# Designing a nanobody against a Burkholderia DjlA domain protein

A phenylalanine sits on one of the target's helices, with leucines, isoleucines and arginines sharing the surrounding surface. The target is a co-chaperone DjlA N-terminal domain-containing protein from Burkholderia, and the binder is a nanobody. Every structure and outcome here is computed, so each verdict reflects a predicted interface and not a measured affinity.

Target sequence: MRSYPQNSPQAAARIVALMLVADGHVDRREEQVIEALDVYGQLGLDAAQFARIMKDLHEDRQTSHFHATSHLGATTVNMLTHEIDAPILRRKVLQLCFAVIAADGFLADGEIETIRLILNAWAPSST

Starting nanobody: QVQLQESGGGLVQPGGSLRLSCAASGTTSDYILMGWYRQAPGKERELVASILSDFGTQYAESVEGRFTISRDNVKNTLYLQMNSLKPEDTAMYYCRDFVSDSWGQGTQVTVSS

In silico complex, binder last:
Amino acid sequence: MRSYPQNSPQAAARIVALMLVADGHVDRREEQVIEALDVYGQLGLDAAQFARIMKDLHEDRQTSHFHATSHLGATTVNMLTHEIDAPILRRKVLQLCFAVIAADGFLADGEIETIRLILNAWAPSST
Amino acid sequence: QVQLQESGGGLVQPGGSLRLSCAASGTTSDYILMGWYRQAPGKERELVASILSDFGTQYAESVEGRFTISRDNVKNTLYLQMNSLKPEDTAMYYCRDFVSDSWGQGTQVTVSS
Repeated sequence: MRSYPQNSPQAAARIVALMLVADGHVDRREEQVIEALDVYGQLGLDAAQFARIMKDLHEDRQTSHFHATSHLGATTVNMLTHEIDAPILRRKVLQLCFAVIAADGFLADGEIETIRLILNAWAPSST
Repeated sequence: QVQLQESGGGLVQPGGSLRLSCAASGTTSDYILMGWYRQAPGKERELVASILSDFGTQYAESVEGRFTISRDNVKNTLYLQMNSLKPEDTAMYYCRDFVSDSWGQGTQVTVSS
């Protein structure tokens, strides 16, 4: 996985994109949700910038030496969520992730578990 | 730590309604991700409904349109309104807080004529 600047639009968008590309493509229903919710605009990106992030994520996930697990495991989630520490951005990322997986109209344990991993990585650790 | 206590289960006729409650106590995060699971005899536990704060809800296809998940932020209580109940809804229902990975003890729902 390449690195993005802390709290950058690219880091946030990549987390949302992980919910979309578990099998390597985005279905029509998810695409319509992205447009209806203005996902890339809410993150401060345009459509071309978001498409570039999707492409880069697809390429990074295909690198066997770096991502042998290929699935969203705790190590991968911790690496990506480490790039986001601003509370407002975390809230927006979670909102968008949940809206995207809800667009299927189908509840999947795996997608909810991915959101759980994100929330655990962002849980208050000092408490 | 988060502690969860379910209530509201019972015996009901097909087509009837029940409202499950899950009272939560303890340390919570700024975000609420909670859900209801159910486990019928001889089957694996399945996620029935989930809620992320005020952002949205999700439902299993088998309960879509019949069940409604909601939360009272003041009482810190999660609800599952179950309408048009069917015999296949018979199961032990569990509340889960995903953030703390905490589970309640469950409440039995039995739908039988």

Numbering runs sequentially along each chain and follows no antibody scheme. That phenylalanine is target Phe98, and the binder happens to have a Phe98 of its own.

At the start, the binder's CDR1 loop meets target Leu94, Ile115 and Leu119. CDR2 covers the helix carrying target Arg91 and Phe98, while CDR3 reaches target Ile112, Glu113, Arg116 and Leu119. A script chooses the mutations, and each variant is made from the best design so far, called the working design, and compared with it. All mutations are in the binder.

1. What happens on changing aspartate 54 to threonine and tyrosine 59 to methionine? In CDR2, Asp54 forms a salt bridge with target Arg91, and Tyr59 grazes target Leu107. Result: the variant is predicted to bind more weakly. It has no reliable placement on the target. Losing the salt bridge is a plausible cause, though the two mutations are not separated.

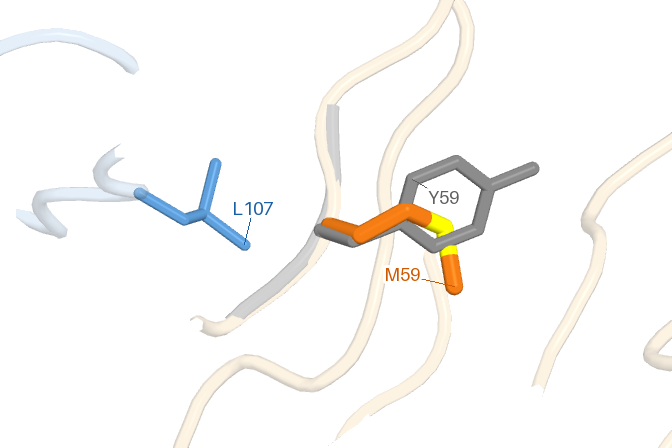
Tyrosine 59 to methionine near target Leu107, overlaid on the earlier pose, with the old side chain gray, the new one orange and the target blue. The close-ups each come from a single predicted structure, whose polar contacts are dashed; only those that persist from model to model count as bonds in the text.

2. What about threonine 28 to valine with glutamine 58 to serine? Thr28 in CDR1 has no lasting target contact, while Gln58 in CDR2 rests against target Phe98, Ile101, Ala102 and Leu107. Result: the pair is predicted to strengthen binding and enters the working design. Val28 stays clear of the target, and Ser58 lightly meets target Phe98, Ala102, Gly105 and Phe106. The binder shifts, and its Phe55 leaves target Leu94. A smaller residue at 58 may let the loop settle more comfortably.

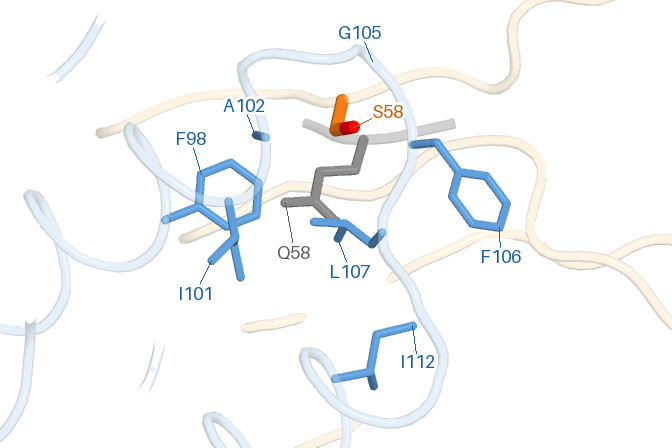
Glutamine 58 to serine among target residues including Phe98, Ala102, Gly105 and Phe106.

3. Does changing isoleucine 51 to valine matter? This CDR2 residue only brushes target Phe98. Result: predicted binding is about the same, and Ile51 stays. Valine keeps the glancing contact, and binder Ser58 sits more fully against target Phe98. The deleted methyl group seems to contribute little.

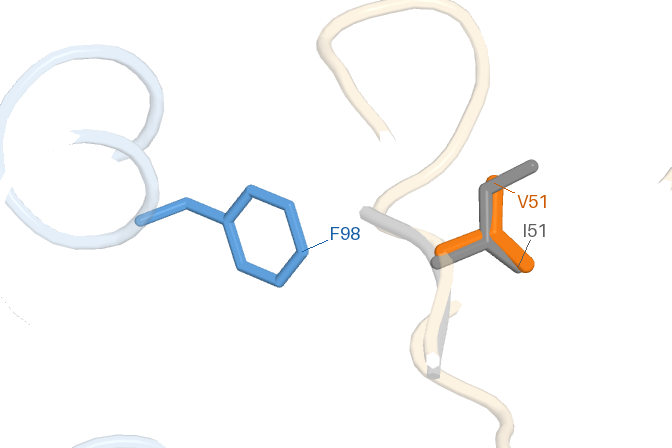
Isoleucine 51 to valine beside target Phe98.

4. How does tyrosine 31 to phenylalanine fare? Tyr31 in CDR1 lies against target Leu94 and Leu119, and the mutation removes only its hydroxyl. Result: this is predicted to weaken binding. The variant cannot be placed with confidence. The hydroxyl appears to matter, although the contacts show no hydrogen bond that would explain why.

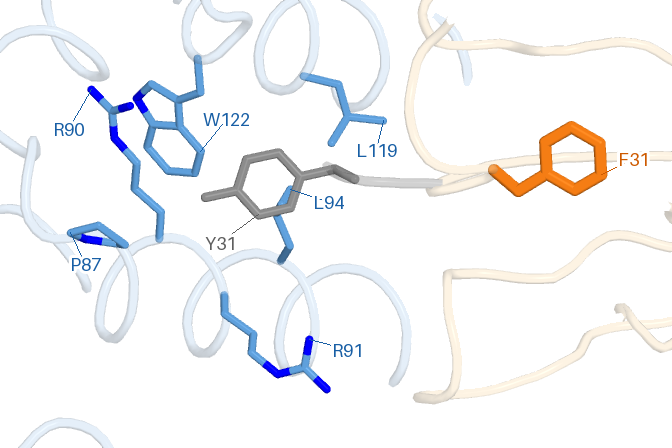
Tyrosine 31 to phenylalanine, overlaid on the earlier pose, near target Arg91, Leu94, Leu119 and Trp122.

5. What follows from isoleucine 51 to leucine plus phenylalanine 55 to aspartate? Ile51 skims target Phe98, and Phe55, also in CDR2, leans on target Arg91 and Gln95. Result: the nanobody is predicted to bind much more weakly. No dependable pose emerges. Aspartate could in principle pair with the arginine, but it probably cannot replace the ring's nonpolar contact. Leu51 may share the blame.

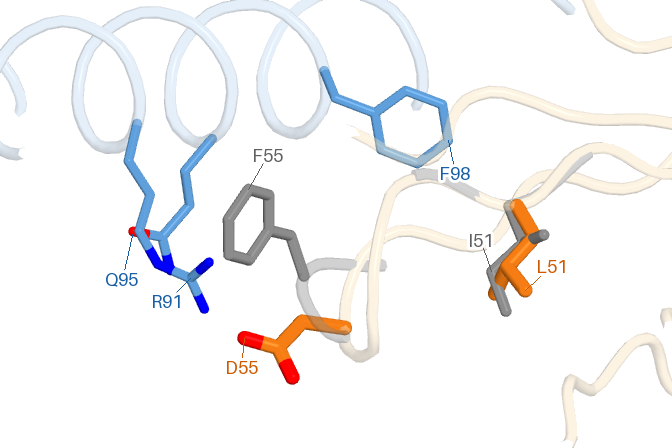
Phenylalanine 55 to aspartate and isoleucine 51 to leucine, overlaid on the earlier pose, with target Arg91, Gln95 and Phe98.

6. What do tyrosine 31 to histidine and serine 50 to aspartate do together? Tyr31 contacts target Leu94 and Leu119, while Ser50 in CDR2 just reaches target Phe98 and Leu107. Result: they are predicted to weaken binding greatly. The binder's position becomes uncertain. Both mutations put more polar groups beside hydrophobic residues, where shedding water is likely to be costly.

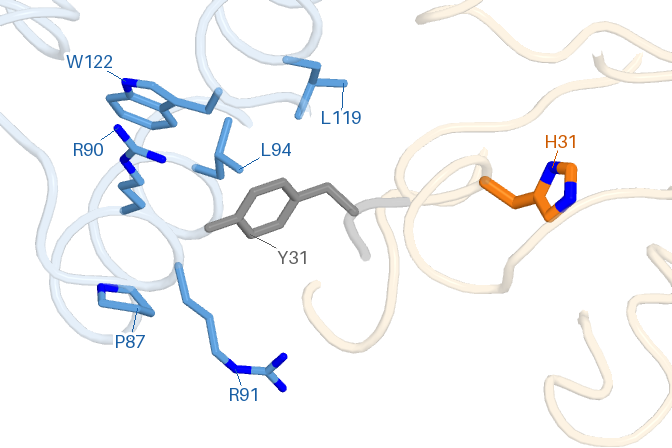
Tyrosine 31 to histidine, overlaid on the earlier pose, near target Leu94, Leu119 and Trp122.

7. What is the effect of aspartate 30 to leucine and isoleucine 32 to threonine? Neither CDR1 residue touches the target consistently. Result: this variant is predicted to bind more tightly and becomes the working design. Leu30 grazes target Ala123, while Thr32 makes no regular contact. Binder Tyr31 gains target Ala123 and binder Phe55 regains target Leu94, although binder Leu33 loses target Leu119. The benefit may come from a small rearrangement of the loop, and neither mutation can be credited alone.

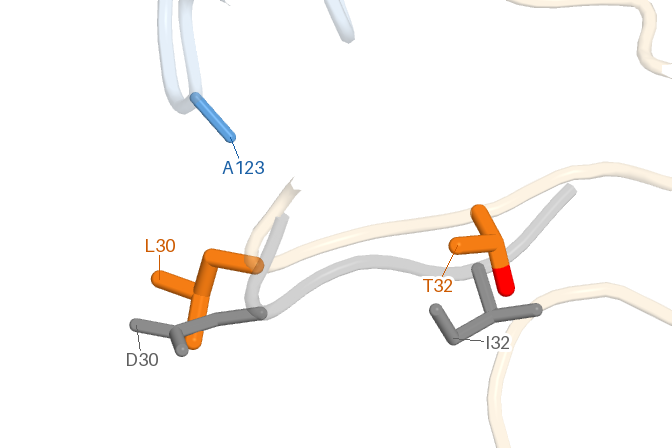
Aspartate 30 to leucine and isoleucine 32 to threonine, with target Ala123.

8. How does the design respond to phenylalanine 55 to threonine and arginine 96 to tryptophan? Phe55 now covers target Arg91, Leu94 and Gln95, and Arg96 in CDR3 brushes target Ile112. Result: it is predicted to bind far more weakly. The nanobody adopts a different pose, with Thr55 just reaching target Leu107 and Trp96 against target Leu119. Less nonpolar surface at 55, more bulk at 96, or both may disfavor the earlier arrangement.

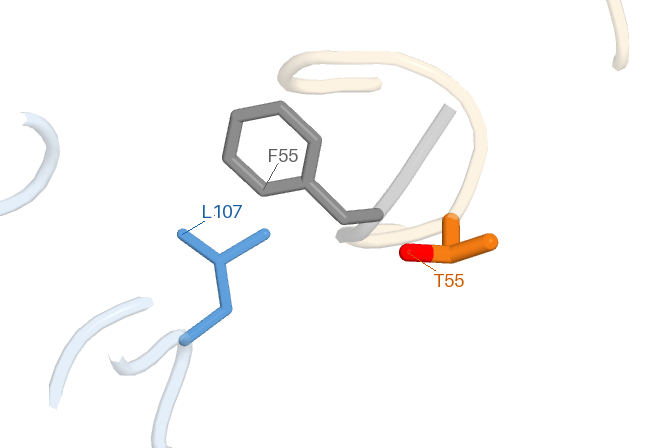
Phenylalanine 55 to threonine near target Leu107, with the old binder overlaid on the new pose.

9. What comes of serine 58 to aspartate? In the current working design, Ser58 nestles against target Phe98 and Ala102 and hydrogen bonds to the Ala102 backbone. Result: the mutation is predicted to weaken binding. Asp58 keeps both neighbors but loses the hydrogen bond. Serine's hydroxyl can donate to a backbone carbonyl and a charged aspartate cannot, which probably explains the difference.

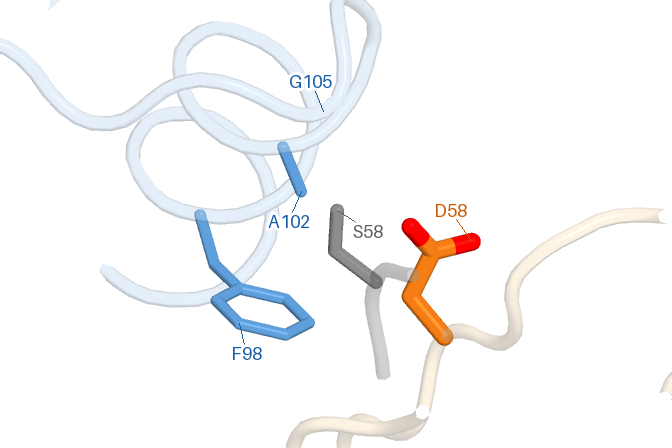
Serine 58 to aspartate beside target Phe98, Ala102 and Gly105.

10. What does glycine 56 to leucine do? Gly56 in CDR2 makes only slight contact with target Phe98. Result: the variant is predicted to bind much more weakly. Leu56 does engage target Gln95 and Phe98, but binder Asp54 loses its salt bridge to target Arg91, binder Phe55 loses target Leu94, and binder Ser58 loses target Ala102. The added side chain seems to push its neighbors out of place, or the loop may need glycine's flexible backbone.

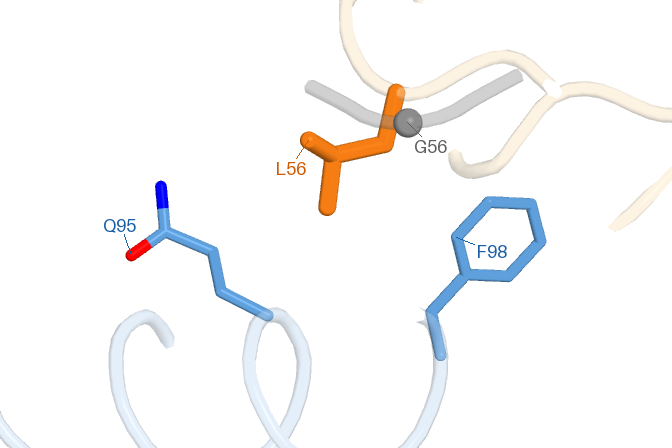
Glycine 56 to leucine beside target Gln95 and Phe98.

11. What if the mutations are leucine 30 to aspartate and serine 58 to glutamine? Both restore starting residues. Leu30 skims target Ala123, and Ser58 meets target Phe98 and Ala102, with its hydrogen bond to the backbone. Result: the pair is predicted to weaken binding. Asp30 grazes target Pro124, Gln58 keeps serine's neighbors without the hydrogen bond, and binder Leu33 recovers target Leu119. This fits a preference for serine at 58, though Asp30 may also contribute.

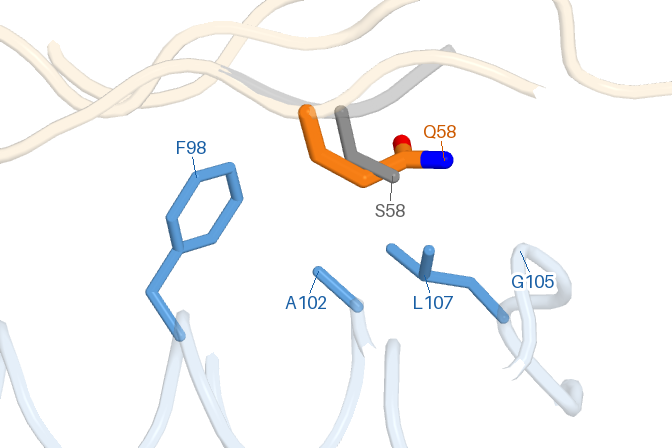
Serine 58 to glutamine among target Phe98, Ala102, Gly105 and Leu107.

12. How do tyrosine 31 to glycine and glycine 56 to aspartate play out? Tyr31 now spans target Leu94, Leu119, Trp122 and Ala123, while Gly56 lies at the edge of target Phe98. Result: they are predicted to weaken binding sharply. The pose is unresolved. Removing the tyrosine presumably leaves a hydrophobic patch uncovered, and aspartate adds bulk and charge where leucine already fits poorly.

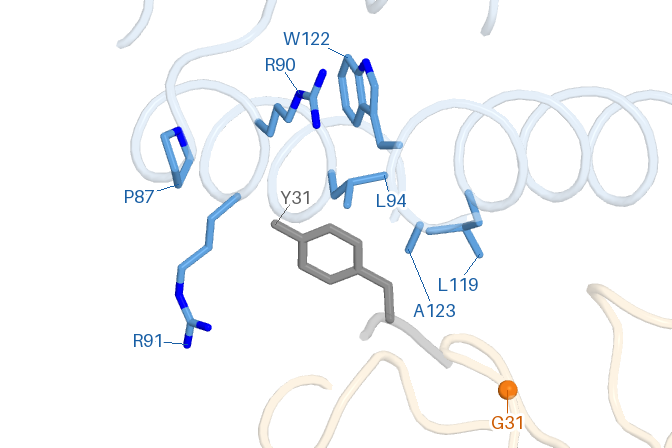
Tyrosine 31 to glycine, overlaid on the earlier pose, near target Leu94, Leu119, Trp122 and Ala123.

13. What about phenylalanine 55 to leucine? The ring rests on target Arg91, Leu94 and Gln95. Result: the nanobody is predicted to bind more tightly, and Leu55 joins the working design. Leucine keeps the same partners, and binder Tyr31 gains contact with target Arg91. An aromatic ring appears unnecessary here, and a smaller side chain that is still hydrophobic may let nearby residues fit together better.

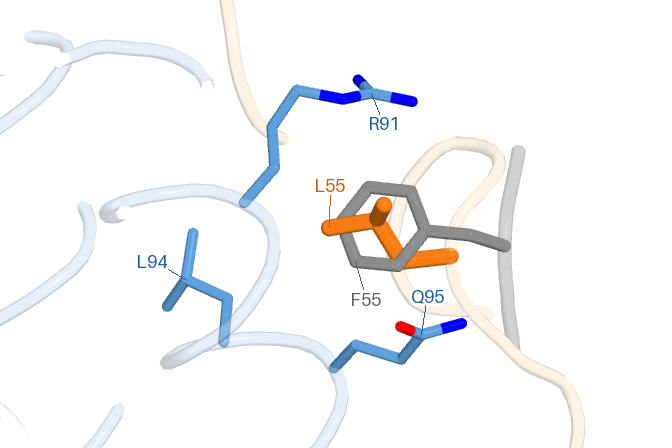
Phenylalanine 55 to leucine with target Arg91, Leu94 and Gln95.

14. What happens with tyrosine 31 to methionine and glycine 56 to aspartate? Tyr31 touches target Arg91, Leu94, Leu119, Trp122 and Ala123, and Gly56 brushes target Phe98. Result: this variant is predicted to bind far more weakly. It finds no trustworthy placement. Methionine is hydrophobic but lacks tyrosine's flat ring and hydroxyl, although Asp56 could account for much of the loss by itself.

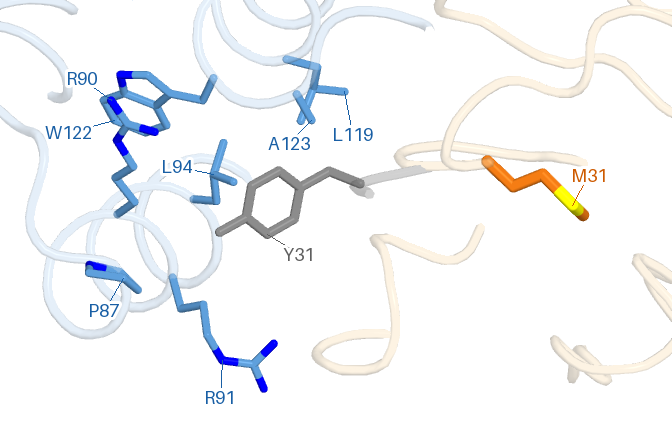
Tyrosine 31 to methionine, overlaid on the earlier pose, near target Arg91, Leu94, Leu119 and Trp122.

15. Where do tyrosine 31 to leucine and leucine 52 to phenylalanine lead? Tyr31 holds the same broad patch, and Leu52 in CDR2 sits against target Leu94, Phe98 and Leu119. Result: the combination is predicted to weaken binding. Phe52 retains those partners, but Leu31 has no persistent contact and binder Leu30 loses target Ala123. The likeliest cause is that leucine cannot match tyrosine's reach, while the effect of Phe52 alone is unknown.

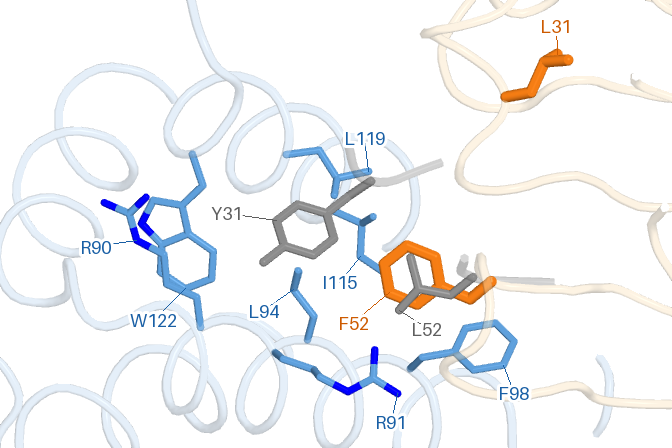
Leucine 52 to phenylalanine and tyrosine 31 to leucine, near target Leu94, Phe98, Leu119 and Trp122.

16. How does threonine 27 to arginine fare? Thr27 in CDR1 lies along target Ser125, Ser126 and Thr127, at the end of the chain. Result: predicted binding is essentially unchanged, and the working design keeps Thr27. Arg27 has no stable contact with the target. Chain ends are often mobile, which may be why giving up these contacts costs so little.

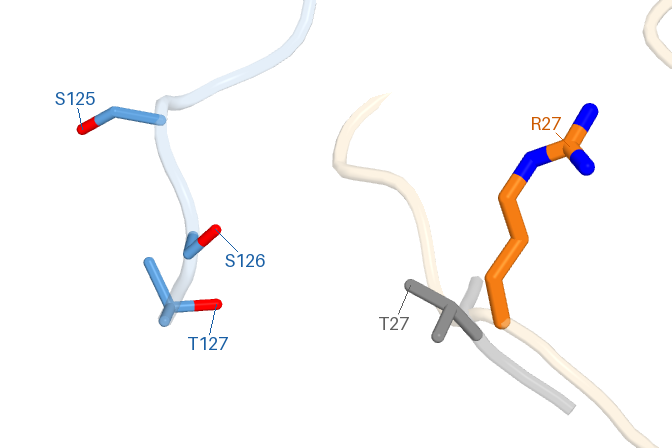
Threonine 27 to arginine with target Ser125, Ser126 and Thr127.

17. What do leucine 33 to lysine and leucine 52 to threonine bring? Leu33 in CDR1 meets target Phe98 and Ile115, and Leu52 meets target Leu94, Phe98 and Leu119. Result: the variant is predicted to bind much more weakly. Its pose is too uncertain to interpret. A charge and a short polar side chain probably both suit this hydrophobic surface poorly, though their effects are not separated.

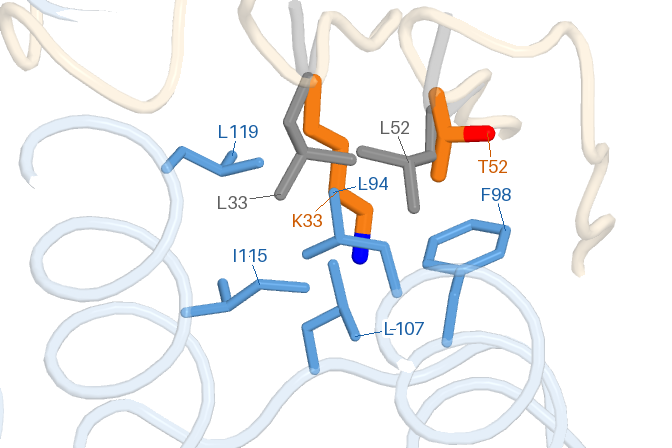
Leucine 33 to lysine and leucine 52 to threonine, overlaid on the earlier pose, near target Leu94, Phe98, Ile115 and Leu119.

The best design overall is variant 13, which carries threonine 28 to valine, aspartate 30 to leucine, isoleucine 32 to threonine, phenylalanine 55 to leucine and glutamine 58 to serine. It is predicted to bind much more tightly than the starting nanobody, and its interface is modelled with confidence.

Final nanobody: QVQLQESGGGLVQPGGSLRLSCAASGTVSLYTLMGWYRQAPGKERELVASILSDLGTSYAESVEGRFTISRDNVKNTLYLQMNSLKPEDTAMYYCRDFVSDSWGQGTQVTVSS

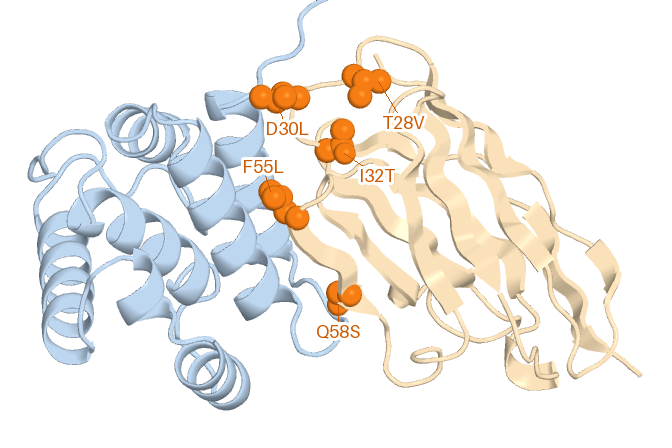
The whole final complex, with the target pale blue, the binder pale orange and the side chains that differ from the start as orange spheres.

The predictions favor a binder that covers target Leu94, Phe98, Ile115 and Leu119 with hydrophobic side chains, supplied here by Leu33 and Leu52 with help from Val99. Binder Leu47, from the framework, and binder Phe98 extend that cover to target Phe106, Leu107 and Ile112, although no variant tests positions 47, 98 or 99. At binder position 31 the preference is for tyrosine, which reaches from target Arg91 to Trp122 and Ala123. Even phenylalanine falls short there.

In CDR2, the predictions favor leucine at 55, glycine at 56 and serine at 58, where a small hydrogen bond donor can meet the backbone of target Ala102. Binder Asp54 also looks worth keeping for its salt bridge with target Arg91, though it is changed only as part of a pair.

They argue against bulk at binder position 56, against replacing Tyr31, and, mostly on the evidence of paired mutations, against charged or more polar residues facing the hydrophobic patch. Contacts with the target's tail appear to count for little.